User: The target is bacterial large ribosomal subunit protein bL17.

Target sequence: MPARPRKGRRFGGSSGHQKLMMANLVASLIAAEGITTTEAKAKAMRPIAEKMITKARRGGVHNHRQVVRFLGDREMASKLFDDIGPRYVDRPGGYTRIVKLGPRHGDNAPMARIELV

Starting binder: DELERLYRGVERLDRAVRRLRGHMSPSTFRRLIRRLREFRRLARRRARQGDYGDDDDEMFLIEDEVAGTVRYIRRKIAAQ

Computed backbone of the complex, before any changes:
Amino acid sequence: MPARPRKGRRFGGSSGHQKLMMANLVASLIAAEGITTTEAKAKAMRPIAEKMITKARRGGVHNHRQVVRFLGDREMASKLFDDIGPRYVDRPGGYTRIVKLGPRHGDNAPMARIELV
Amino acid sequence: DELERLYRGVERLDRAVRRLRGHMSPSTFRRLIRRLREFRRLARRRARQGDYGDDDDEMFLIEDEVAGTVRYIRRKIAAQ
């Protein structure tokens, strides 16, 4: 019998690898403000990205430290808190959108763009 | 050839990151260098196999991330 498949939102192995993949995706979104990836990855990262933007909107040292720890990137945490978060102080949520792009060449994986609104 | 083109791209980014080392935290620097090392690994695999799937996606993500971080740091320097 084949081994049981990975649980939840895993895309590449252990839970540590999954967490690193999510942190990298969110950091890329903050750095570029819009990225192209598989639809599955875009949907998985979206709630995490929204949570990080909420922390930046609320501000404070505690939220900043949590974001730095999650991303492993002080400069992108600074961008999030100093530049991105202030854009949304009057918005209760919905800081990202996902646009479907259709299948990629090769394995026909459904692709999407996730970007800041 | 294709491998040479991919390596030229990553070397340009590597030089940009290293020139800005004094303007970023040590953790950010180490992270970006690790990401560029992963790009080189994927580029080698692509050159051997012509992979257009997850490897290509990851290379584009790394490029966007590193270039975006470099642009942000440069913007902060220019604003001083």
């Amino acid at each position: 019998m084949p081994a049981r498949p990975r649980k939840g939102r895993r895309f590449g192995g252990s839970s540590g690898h999954q967490k690193l993949m999510m942190a990298n995706l969110v950091a890329s979104l903050i750095a570029a403000e819009g990225i192209t990836t598989t639809e599955a990855k875009a949907k998985a990262m979206r709630p995490i990205a929204e949570k990080m933007i909420t922390k930046a909107r609320r501000g404070g040292v505690h939220n900043h430290r949590q974001v730095v720890r999650f991303l492993g990137d002080r400069e992108m945490a600074s961008k999030l808190f100093d530049d991105i978060g202030p854009r949304y102080v009057d918005r209760p949520g919905g800081y990202t959108r996902i646009v479907k792009l259709g299948p990629r060449h090769g394995d026909n994986a459904p692709m999407a763009r996730i970007e800041l609104v | 050839d294709e491998l040479e083109r991919l390596y030229r791209g990553v070397e340009r980014l590597d030089r940009a990151v290293r020139r800005l080392r004094g303007h970023m935290s040590p953790s950010t620097f180490r992270r970006l260098i690790r990401r560029l090392r992963e790009f080189r690994r994927l580029a080698r695999r692509r050159a051997r196999q012509g992979d257009y799937g997850d490897d290509d996606d990851e290379m584009f993500l790394i490029e966007d991330e590193v270039a975006g971080t470099v642009r942000y740091i440069r913007r902060k320097i220019a604003a001083q």

Advisor: All structures and outcomes here are computed predictions, untested by experiment.

User: Does the first trial, G53W with Y72I, retain less affinity than the starting binder?

Advisor: Yes, far less is predicted, so the start remains the working design. Binder Tyr72 lies against target Met76 and Lys79 and hydrogen-bonds to the latter's backbone, while Gly53 grazes target Arg104. Isoleucine lacks tyrosine's ring and hydroxyl, which may matter, but the variant cannot be placed reliably.

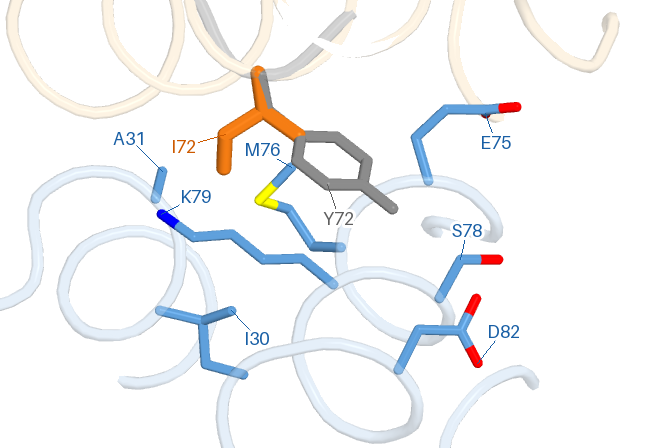
Y72I is overlaid on the earlier pose near Met76 and Lys79, with the old side chain gray, the new orange and target residues blue. Here and below, any dashes link polar atoms that lie close in one sampled model; the description keeps to bonds found in a majority of the models.

User: Does E65P with Y72E bind more tightly or more loosely?

Advisor: Far more loosely, by prediction, with no dependable pose. Binder Glu65 normally hydrogen-bonds to target Ser28. Proline could distort the binder's third helix, and glutamate at 72 seems a poor partner for the target's nonpolar Met76.

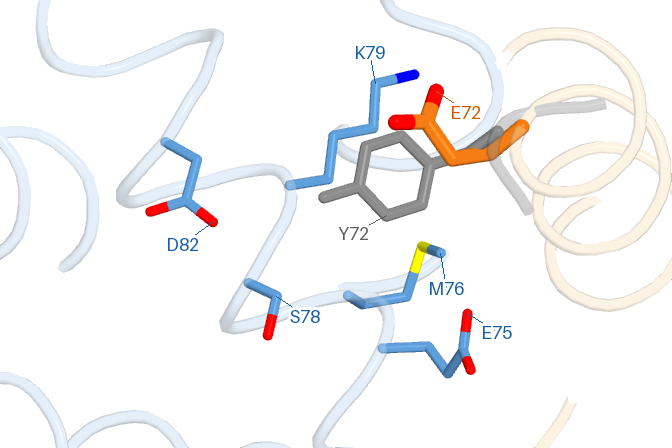
Y72E is shown near target Met76 and Lys79.

User: Is G53L with L61I likely to harm binding?

Advisor: No, it is likely beneficial, and becomes the working design. In the binder's loop, Leu53 gains a backbone hydrogen bond to target Arg104, and neighboring Asp54 loses a like-charge encounter with target Asp107. Binder Ile61 keeps target Ile35 but gives up Leu25. Either mutation could be responsible.

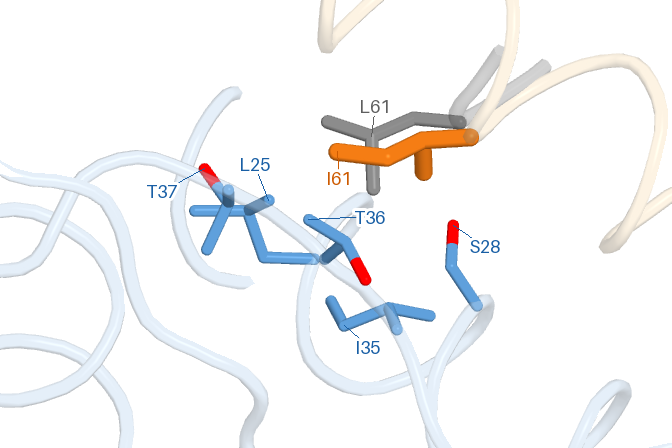
L61I is shown near target Leu25 and Ile35.

User: Is R35K with K76I likely to reinforce the interaction?

Advisor: No, it likely undermines it severely. Binder Arg35 rests on target Asn24, and Lys76 only brushes target Asp82. Losing arginine's broad tip or a positive charge might matter, but the variant's placement is too uncertain to tell.

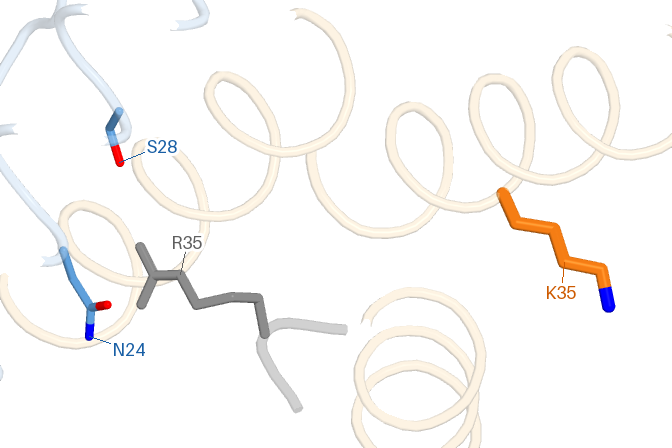
R35K is overlaid on the earlier pose near target Asn24 and Ser28.

User: Does R31N with E65S improve binding?

Advisor: No, predicted binding is much worse, without a trustworthy pose. Binder Arg31 hydrogen-bonds to target Asn24 and forms a salt bridge with Asp73, while binder Glu65 bonds to target Ser28. The shorter replacements may not reach these partners.

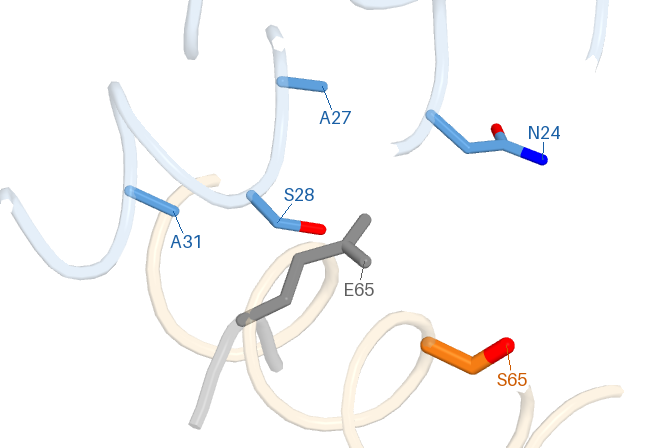
E65S is overlaid on the earlier pose near target Ser28.

User: Would G9S with S27D help or hurt?

Advisor: It is predicted to help, and both mutations carry forward. Binder position 9 makes no lasting target contact either way. Asp27 grazes target Gly72, as serine did, and now Arg74, whose opposite charge may suit it. Binder Tyr52, Leu53 and Tyr72 also gain packing against target Lys7, Asp107 and Glu75, respectively.

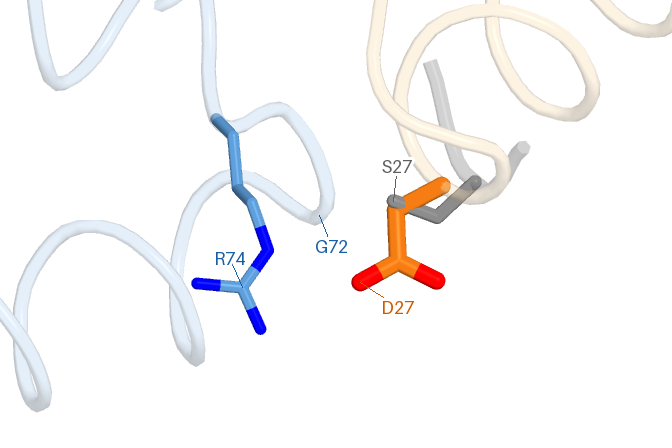
S27D is shown near target Gly72 and Arg74.

User: Does R30E with L53G retain less affinity than the working design?

Advisor: No, it is predicted to hold more, and becomes the working design. Binder position 30 stays off the interface, while restoring Gly53 trades leucine's packing on target Arg104, Gly106 and Asp107 for a faint touch on Arg104. Some hydrogen bonding to target Glu75 also disappears. The contacts don't explain this gain.

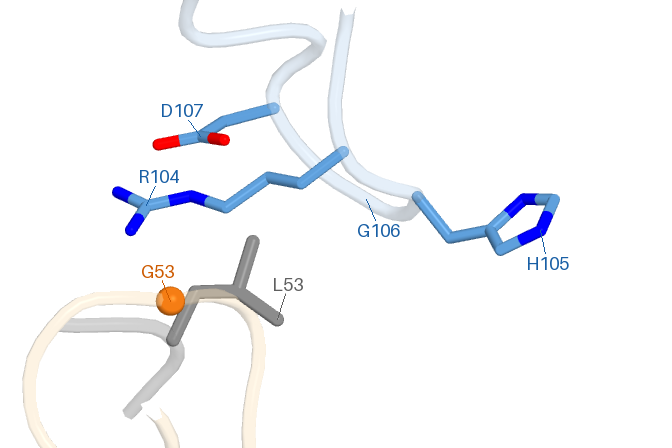
L53G is shown near target Arg104, Gly106 and Asp107.

User: Does T28R with Y72F tighten or loosen binding?

Advisor: It loosens modelled binding greatly. Binder Thr28 hydrogen-bonds to target Asp73 and the backbone of Arg74 and Glu75. Arginine instead makes salt bridges with Asp73 and Glu75, but the pose shifts and binder Met24 and Ser25 lose their packing. Binder Phe72 still touches target Lys79, losing its backbone bond and Met76. New charge pairs apparently cannot replace the close fit.

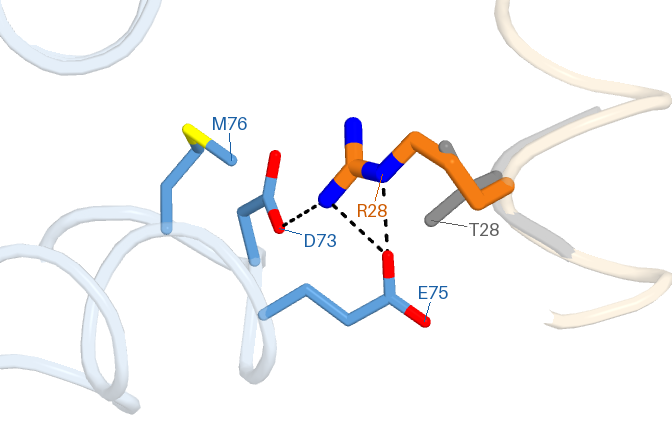
T28R is shown near target Asp73 and Glu75, with the old binder overlaid on the new pose.

User: Is Y52Q with I61W likely to be harmful?

Advisor: Yes, likely very harmful. Binder position 52 has no stable contact before or after. Trp61 leaves target Ile35 for Leu25, Thr37, Lys41 and a hydrogen bond to Thr36's backbone, while binder Asp27 ends up near the similarly charged target Glu75. The bulky ring may seat the binder less well.

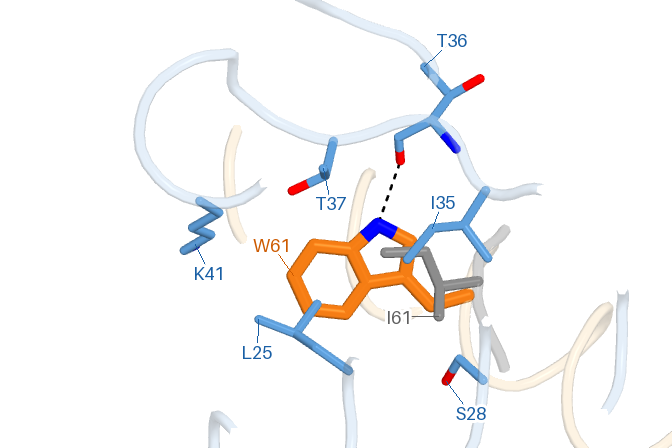
I61W is shown near target Leu25, Ile35, Thr37 and Lys41.

User: Is the interaction likely to be reinforced by M24V with D27E?

Advisor: No, it is likely much weakened. In the working design, Asp27 now forms a salt bridge with target Arg74 and hydrogen-bonds to its backbone. Glutamate keeps the charge but loses these contacts, suggesting that length matters. Binder Val24 also hardly reaches target Glu75, where methionine rested.

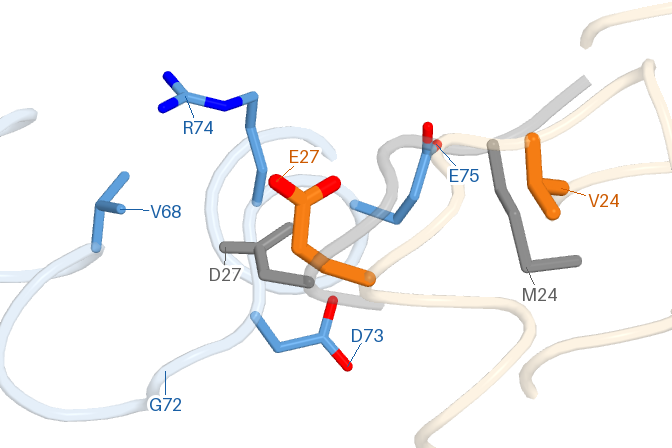
D27E and M24V are shown near target Arg74 and Glu75.

User: Does D54A with I61R improve binding?

Advisor: No, computed binding is far worse. Alanine removes binder Asp54's salt bridge with target Arg104. Binder Arg61 keeps target Ile35 and adds Leu25, Ser28 and a bond to Thr36's backbone, but its charge may be costly beside nonpolar side chains.

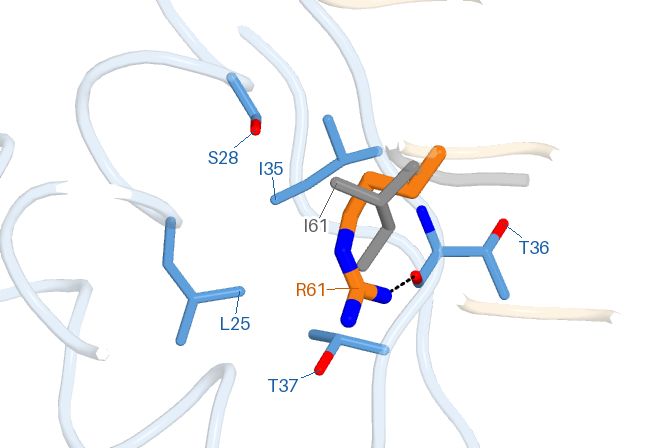
I61R is shown near target Leu25, Ser28 and Ile35.

User: Would T28Y with Y52A help or hurt?

Advisor: It is expected to hurt badly. Binder Tyr28 touches target Glu75 without threonine's hydrogen bonds, and binder Met24 and Ser25 lose their hold. Position 52 remains unengaged, so excess bulk at 28 is the likelier cause, though this trial doesn't isolate it.

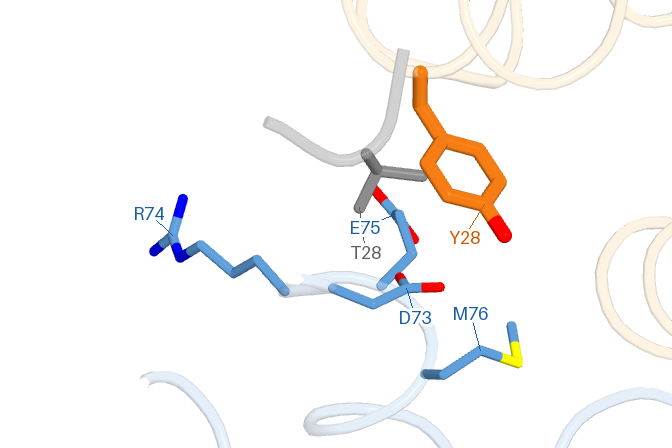
T28Y is shown near target Asp73, Arg74 and Glu75.

User: Does S25A with I61A retain less affinity?

Advisor: Yes, far less in the prediction. Binder Ala25 preserves serine's packing on target Arg74 and backbone bond to Glu75. Binder Ala61, however, no longer reaches target Ile35, suggesting that this hydrophobic contact needs a larger side chain.

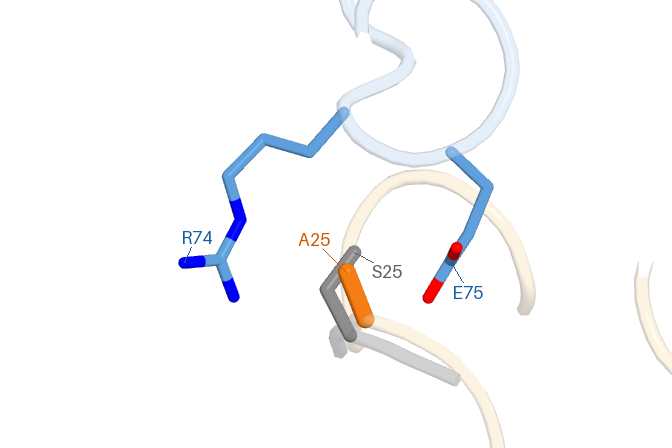
S25A is shown near target Arg74 and Glu75.

User: Does R31Y with D54W bind more tightly or more loosely?

Advisor: Much more loosely, as modelled, and no reliable pose emerges. The aromatics remove the charges that paired binder Arg31 with target Asp73 and binder Asp54 with target Arg104, plausibly weakening both patches.

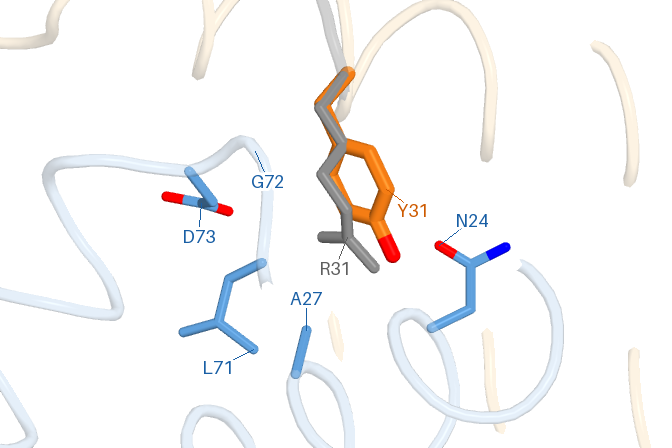
R31Y is overlaid on the earlier pose near target Asn24 and Asp73.

User: Is Y72E with R75K likely to harm binding?

Advisor: Yes, likely severely. The binder gives up the ring that lay against target Met76 and Lys79, and lysine may not reproduce Arg75's salt bridge with target Asp83. This is inference, since the variant's position is uncertain.

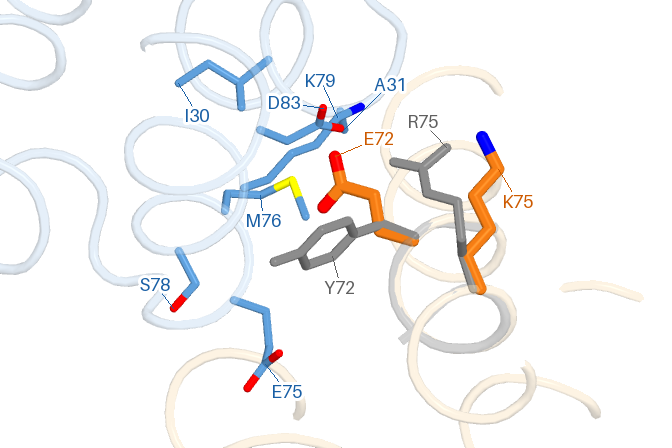
Y72E and R75K are overlaid on the earlier pose near target Met76, Lys79 and Asp83.

User: Is D27F with G68L likely to strengthen the interaction?

Advisor: No, it likely weakens it sharply. Binder Phe27 merely skims target Gly72, losing aspartate's grip on Arg74. Binder Leu68 presses against target Ala31 and Ala32, where glycine scarcely touched Ala31, but binder Arg75 and Lys76 lose their salt bridges, perhaps because leucine nudges their helix away.

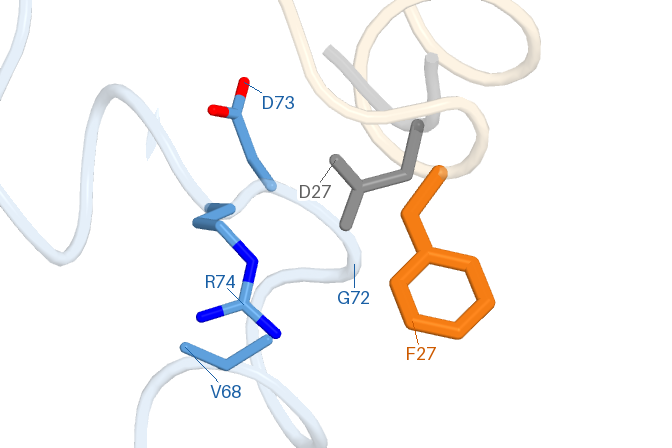
D27F is shown near target Gly72 and Arg74.

User: Does S25N with R35T improve binding?

Advisor: No, it makes predicted binding much worse. Binder Asn25 keeps serine's contacts and adds a hydrogen bond to target Glu75, though binder Met24 loses its packing there. Thr35 falls short of target Asn24, which arginine reached. These losses may outweigh the added bond.

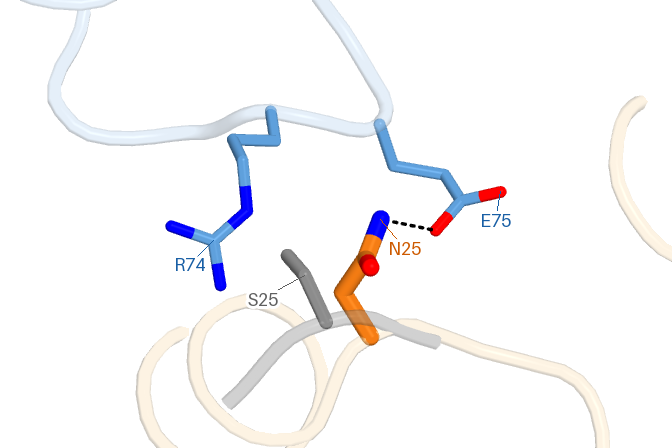
S25N is shown near target Arg74 and Glu75.

User: Would G53N with D64A help or hurt?

Advisor: Neither, really: predicted binding is about the same, so the working design stays. Binder Asn53 settles against target Arg104 and Asp107, where glycine only grazed Arg104. Position 64 brushes target Ala32 with either side chain, so its charge seems dispensable.

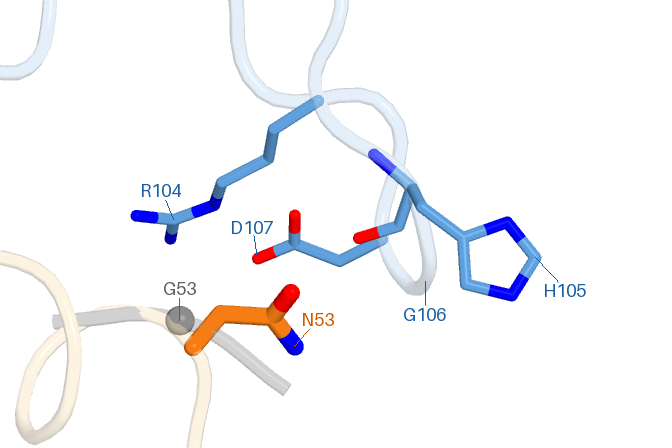
G53N is shown near target Arg104 and Asp107.

User: Which design ranks highest overall?

Advisor: The one carrying G9S, S27D, R30E and L61I, which is predicted to bind far better than the start and has a confidently modelled interface.

Its sequence: DELERLYRSVERLDRAVRRLRGHMSPDTFERLIRRLREFRRLARRRARQGDYGDDDDEMFIIEDEVAGTVRYIRRKIAAQ

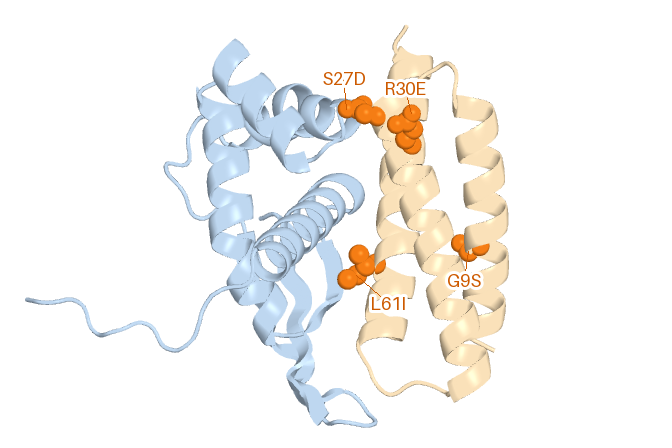
The final complex shows the target pale blue, the binder pale orange and side chains differing from the start as orange spheres.

User: What does this target want from a binder?

Advisor: Mutations came in pairs, so individual preferences are inferred. Around target Asp73, Arg74 and Glu75, the predictions favor short polar side chains that bond to the backbone, binder Asp27 and Thr28, supported by Met24, Ser25 and Lys76. Long binder side chains span other gaps: Arg31 and Arg35 to target Asn24, and Glu65 to target Ser28.

They also favor complementary charges, with binder Asp54 and Asp57 facing target Arg104, Arg31 facing target Asp73, and Arg75 facing target Asp83. For packing, they prefer a medium aliphatic residue, Ile61, on target Ile35, and Thr69 and Tyr72 on target Met76, with the tyrosine also bonding to target Lys79's backbone.

They disfavor bulk at binder positions 27 and 28, tiny, bulky or charged residues at 61, proline at 65, and replacing Tyr72. Added contacts alone do not mean better predicted binding.